The target is the lipoyl-binding domain of dihydrolipoyllysine-residue succinyltransferase, a component of the 2-oxoglutarate dehydrogenase complex of Rickettsia felis. The site is an exposed strand and its neighboring loops, and the binder is a nanobody.

Target sequence: SVKIIVPSLGESVTEATIAKWYKKEGDPVKTDELLLEIETEKVTLEVNAPCDGTIGKISKTDGANVAVGEEIGEIN

Starting nanobody, numbered sequentially: QVQLVESGGGLVQAGGSLRLSCAASGSLSSYSTIGWYRQAPGKQRELVAAIILYEFKAYADSVKGRFTLSRDNAKNTVYLQMNSLKPEDTAVYYCNVKDLREYWGQGTQVTVSS

Backbone model:
Amino acid sequence: SVKIIVPSLGESVTEATIAKWYKKEGDPVKTDELLLEIETEKVTLEVNAPCDGTIGKISKTDGANVAVGEEIGEIN
Amino acid sequence: QVQLVESGGGLVQAGGSLRLSCAASGSLSSYSTIGWYRQAPGKQRELVAAIILYEFKAYADSVKGRFTLSRDNAKNTVYLQMNSLKPEDTAVYYCNVKDLREYWGQGTQVTVSS
């Protein structure tokens, strides 16, 4: 499986929030398909599928606070 | 050493579109961050849009929904499609790539007239 981990967003970004998942556990996905958006103070991060697969466990849902390095979901 | 060459800037009326290109002299797949920053006169350089670790695309909230970042790995080129341009978007736009080191292009001027 491929884990979706919150990346480093630069020196000034310390916290972020899951804005919206566009997929649910069990959904099929294709490479480059938009999965979710994460919001910070001034920047929106779009998270796209790095590969074809199926959405696995979603560890953080809409509205959850997340930190750099945190796992938020996976693709099987 | 990578060289970055921006193109596509120019003068455009508000509401118009421009497509910026940044051609790299080597493979873009080596870099963890690839993107665009801009600097308006008297202001600090700010992030516009970036691809991070291939699957993440960051956009400044001021351009979200109007600008689209994409890349062509075969051409080692990253693009910024800028739609619905506003006078506030007037700036020098810089291509930037990062791995262990950070590299910048020389910039391309975008001027949006009202």

Initially, binder residues 55, 57 and 59 in CDR2 and 61 in the framework pair backbone to backbone with target N48, E46, T44 and K42, respectively. Every structure and every verdict on binding here is computed rather than measured. Each mutant alters the best binder so far, called the incumbent.

Problem: What does K to I at position 57 do?

Solution: It is predicted to impair binding severely. The backbone hydrogen bond to target E46 survives, so the contacts do not explain the drop. Losing a positive charge near that glutamate may matter in this background.

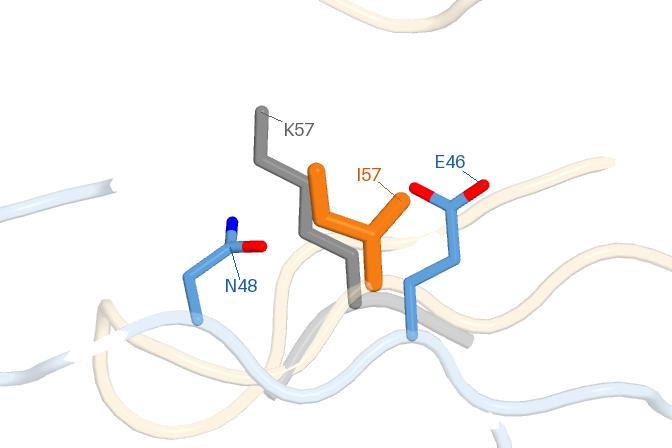
K to I at position 57 near target E46 and N48, with the old side chain gray, the new orange and target residues blue. Only one of the repeated predictions is pictured each time, with dashes for its possible hydrogen bonds; a bond that most other predictions lack is treated as absent in the text.

Problem: How does E to R at position 55 fare?

Solution: This charge reversal is expected to hurt badly. Glutamate pairs with the backbone of target N48 and rests against P50. The mutant cannot be placed reliably, leaving the cause unclear.

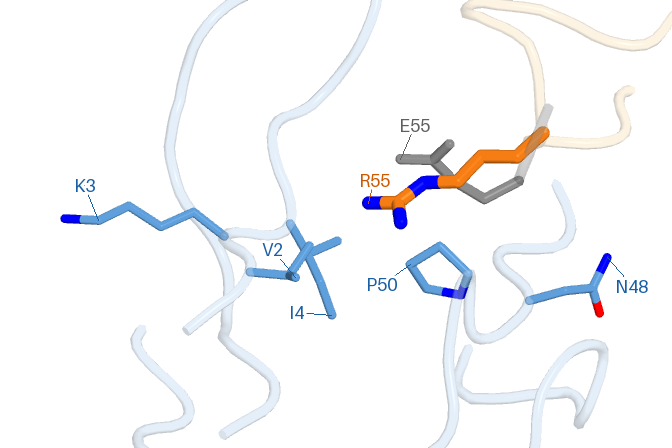
E to R at position 55, overlaid on the earlier pose, near target V2, K3, I4, N48 and P50.

Problem: What follows from L to T at position 53, in CDR2?

Solution: The mutation is predicted to be damaging. Leucine grazes target P7, whereas the smaller, more polar threonine makes no lasting contact, perhaps giving up a little hydrophobic cover.

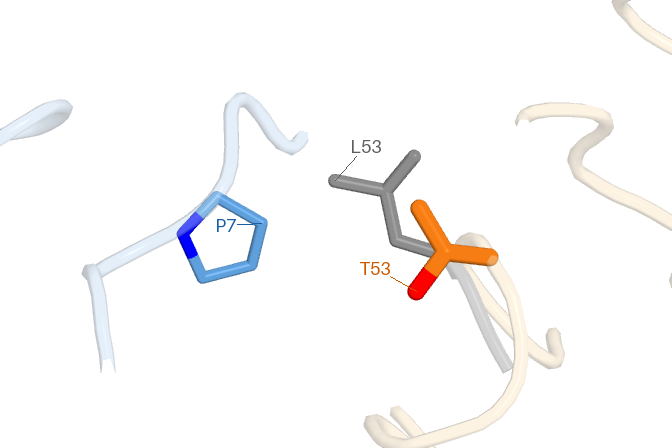
L to T at position 53 near target P7.

Problem: What happens with E to I at position 55 plus Y to L at position 59?

Solution: The pair is predicted to improve binding, and this mutant becomes the incumbent. Both backbone bonds persist, as does packing on target P50. Position 59 stops touching target E46, and binder K64 loses its salt bridge to target E37 and packing on T44. Nonpolar isoleucine may suit the proline better, but neither mutation can be credited alone.

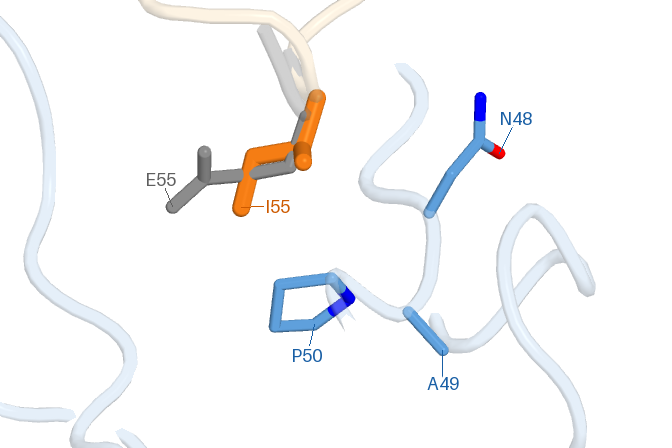
E to I at position 55 near target N48, A49 and P50.

Problem: What about I to V at position 55 with K to E at position 57?

Solution: Together they are expected to hurt greatly. Neither backbone bond can be assessed, since no dependable pose emerges. Repulsion between binder E57 and target E46 is plausible, though valine may contribute.

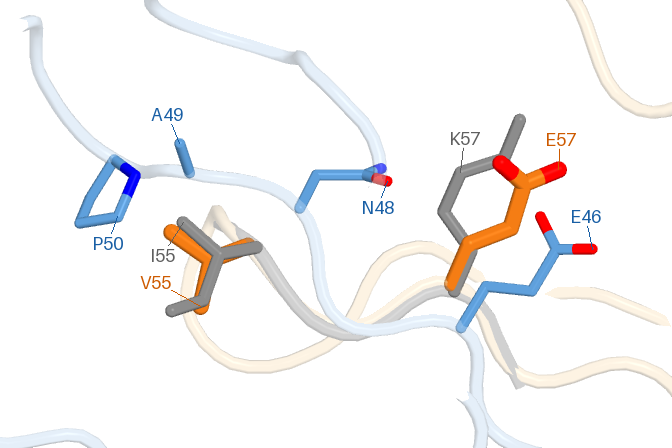
I to V at position 55 and K to E at position 57 near target E46, N48 and P50.

Problem: What is the effect of F to H at position 56, in CDR2?

Solution: Histidine is predicted to be advantageous and is carried forward. It keeps phenylalanine's contacts with target P7 and V47, gives up L45, and hydrogen-bonds to the backbone of N48. Binder L53 and K57 also settle against target P7 and E46, respectively. A ring that both packs and hydrogen-bonds seems to suit this spot.

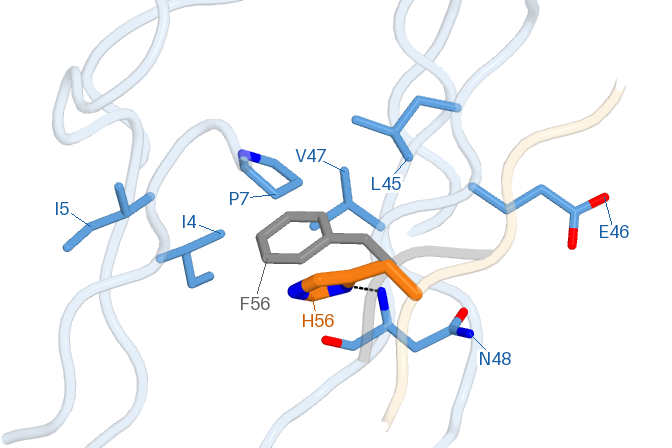
F to H at position 56 near target P7, L45, V47 and N48.

Problem: How do I to D at position 55 and L to F at position 59 fare together?

Solution: They are predicted to be very damaging. Phenylalanine adds packing on target E46, but aspartate abandons target P50 and sits near D32, where the like charges probably repel. The two effects are not separated.

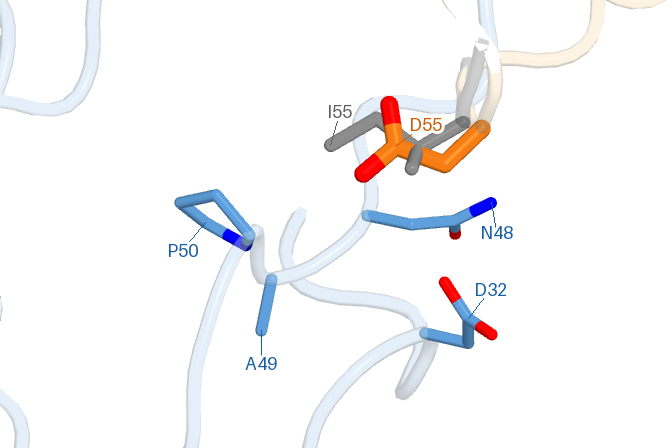
I to D at position 55 near target D32, N48 and P50.

Problem: What does A to I at position 58, in CDR2, do?

Solution: It is expected to hurt. Alanine brushes target L9, V43, T44 and L45. Isoleucine packs against V43, while binder framework residue L47 loses that contact, suggesting crowding despite added packing elsewhere.

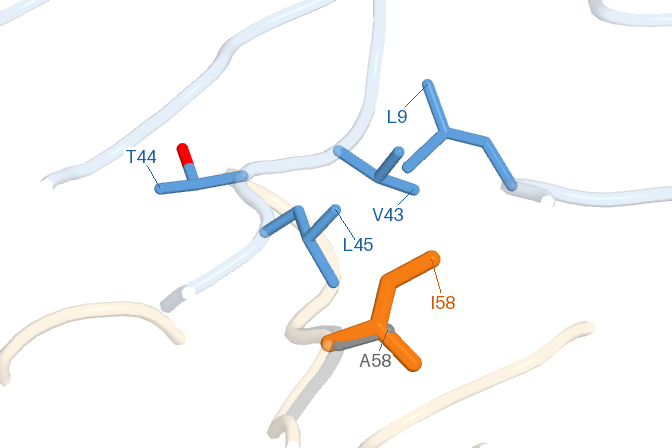
A to I at position 58 near target L9, V43, T44 and L45.

Problem: How does K to I at position 57 fare in the present incumbent?

Solution: This time it is predicted to be tolerated, without gain, so lysine stays. Both residues bond to the backbone of target E46 and pack against it. A mutation's cost evidently can depend on the surrounding sequence.

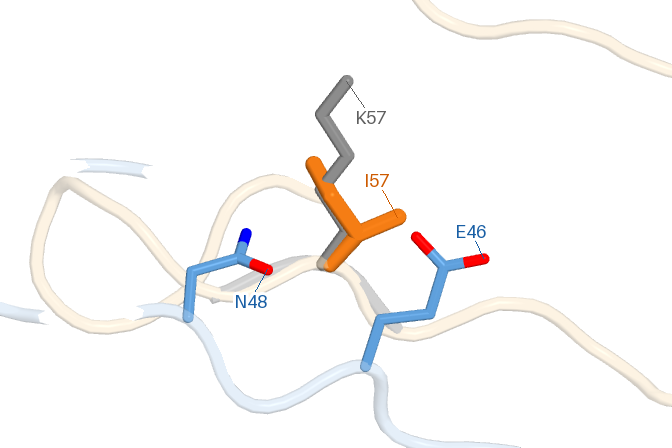
K to I at position 57 near target E46 and N48.

Problem: What comes of I to V at position 52, in CDR2, with L to K at position 59?

Solution: Predicted binding is about the same, and the incumbent stands. Valine, like isoleucine, only skims target P7 and S8. Position 59 holds target T44 through its backbone, which lysine can also do.

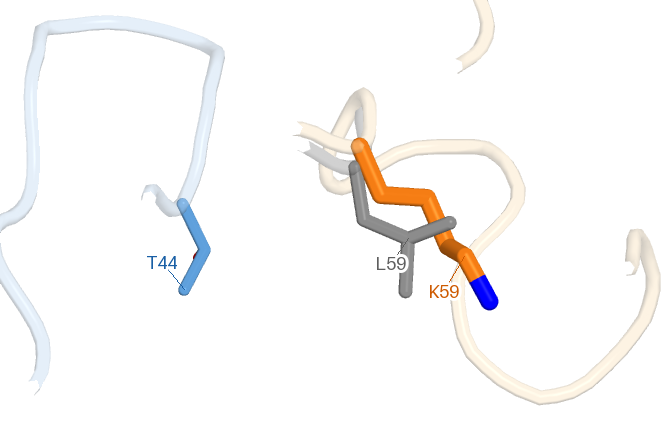
L to K at position 59 near target T44.

Problem: What about I to F at position 55?

Solution: Phenylalanine is expected to help and joins the incumbent. It retains the contacts with target N48 and P50 and also reaches T31, probably because its broad ring covers more surface. Binder L47 and A58 now pack against target L9, and binder I52 replaces L53 against target P7.

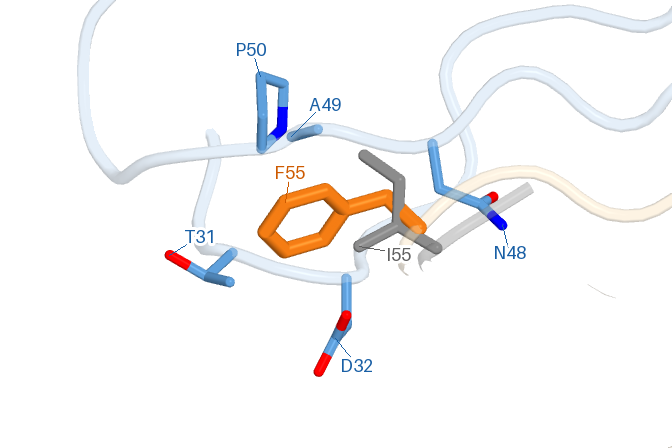
I to F at position 55 near target T31, N48 and P50.

Problem: What follows from F to G at position 55 with K to S at position 57?

Solution: This mutant is predicted to impair binding sharply. Glycine has no side chain to cover target T31 and P50, and serine trades packing on target E46 for a hydrogen bond. Binder R71 also loses its salt bridge to target D32. Either mutation could be responsible.

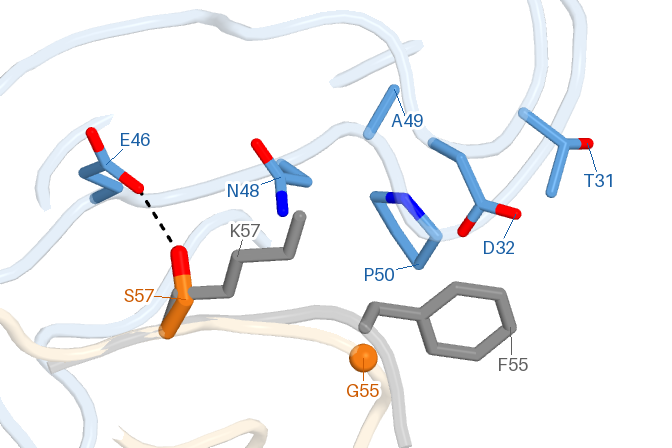
F to G at position 55 and K to S at position 57 near target T31, E46 and P50.

Problem: How does H to T at position 56 fare?

Solution: Threonine is predicted to be damaging. It still touches target P7 and V47 but lacks histidine's hydrogen bond to N48, perhaps because its hydroxyl cannot reach.

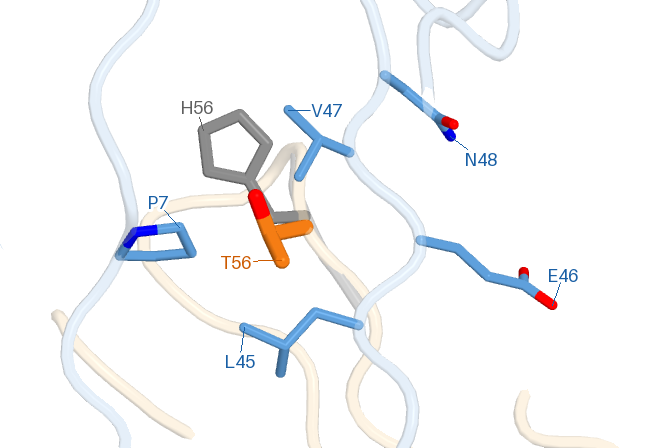
H to T at position 56 near target P7, V47 and N48.

Problem: What happens with H to Q at position 56 plus A to V at position 58?

Solution: The combination is expected to hurt severely. No trustworthy pose shows what replaces histidine's contacts or alanine's packing on target L9. Losing the ring and crowding position 58 are both possible causes.

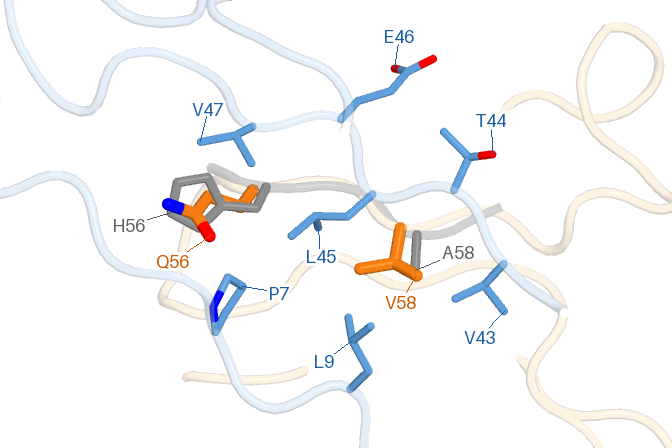
H to Q at position 56 and A to V at position 58 near target P7, L9, V43 and V47.

Problem: What does K to L at position 57 do?

Solution: Leucine is predicted to impair binding. Its contacts with target E46 match lysine's, but binder L47 and I52 lose their packing on the target's P7–L9 loop. That shift may matter more than charge, since isoleucine is tolerated in one earlier background.

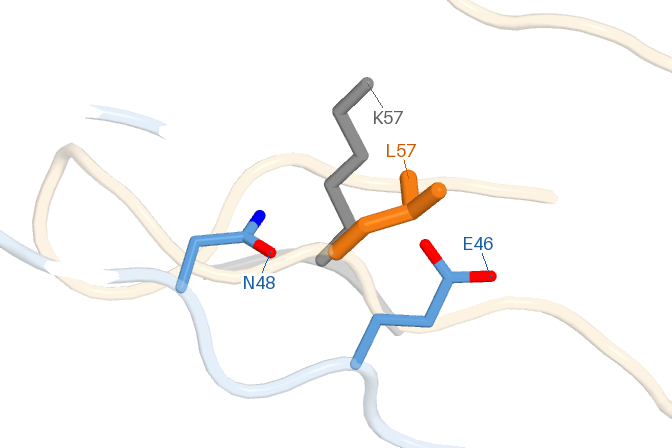
K to L at position 57 near target E46 and N48.

Problem: What about I to H at position 52?

Solution: This is predicted to be highly damaging. Isoleucine lies against target P7 and L9, a nonpolar patch that may disfavor a polar ring, but the mutant's pose is too uncertain to tell.

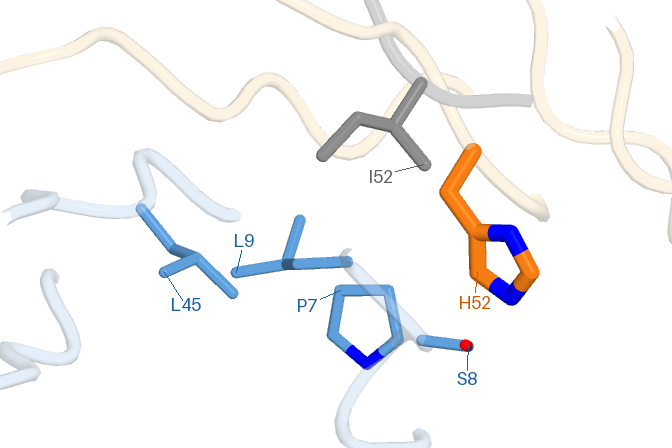
I to H at position 52 near target P7, S8, L9 and L45.

Problem: What is the effect of H to N at position 56?

Solution: Asparagine is expected to hurt greatly. It preserves the hydrogen bond to target N48 and contact with P7 but loses V47, while binder L47, I52 and F55 each shed packing. The hydrogen bond alone appears insufficient.

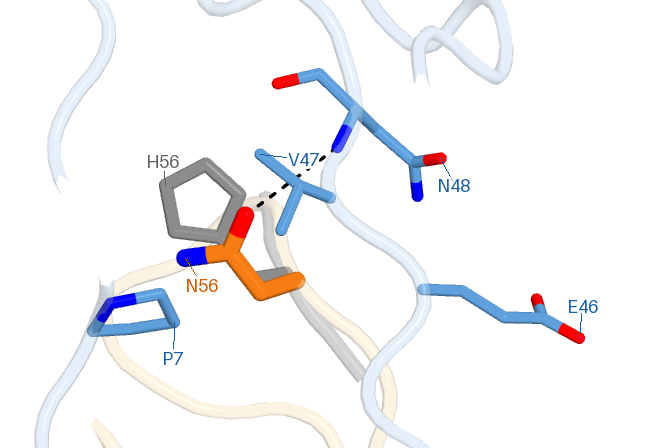
H to N at position 56 near target P7, V47 and N48.

Problem: How do I to L at position 52 and L to V at position 59 fare together?

Solution: They are predicted to impair binding heavily. Valine keeps the backbone bond to target T44, but leucine leaves target P7 and merely grazes L9. Other packing on target L9 and T31 disappears too. Shape at position 52 may matter, although neither mutation is isolated.

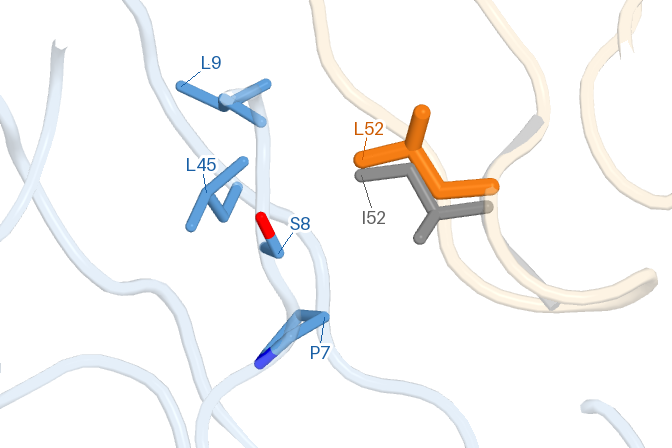
I to L at position 52 near target P7, S8, L9 and L45.

The best design carries E to F at position 55, F to H at position 56 and Y to L at position 59, and is predicted to bind far better than the start.

Final sequence: QVQLVESGGGLVQAGGSLRLSCAASGSLSSYSTIGWYRQAPGKQRELVAAIILYFHKALADSVKGRFTLSRDNAKNTVYLQMNSLKPEDTAVYYCNVKDLREYWGQGTQVTVSS

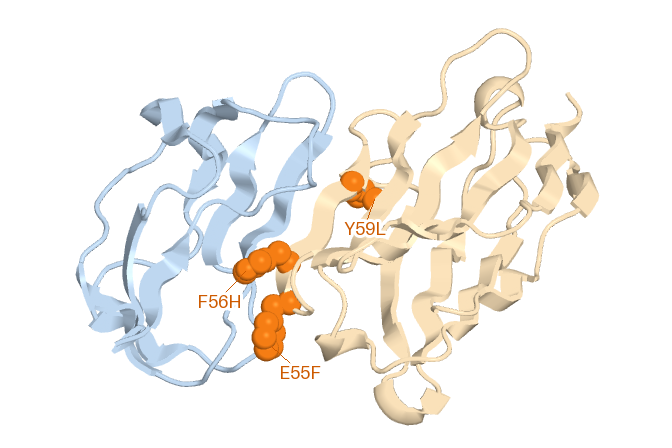
The final complex, with the target pale blue, the binder pale orange and side chains that differ from the start as orange spheres.

The predictions favor a binder that pairs its backbone with the target strand through positions 57, 59 and 61, flanked by salt bridges from framework K64 and R71 to target E37 and D32. They prefer a large hydrophobic side chain at 55, over target T31 and P50, and histidine at 56, which combines packing with a hydrogen bond. Binder I52, L47 and a small A58 cover the target's P7–L9 loop. Lysine is the safest choice tried at 57, while 59 appears less selective.

The predictions argue against charge or glycine at 55, acid at 57 and bulk at 58, though some of this evidence comes from paired mutations. They also disfavor histidine at 52, threonine at 53, and replacements at 56 that keep only the packing or only part of it with the hydrogen bond.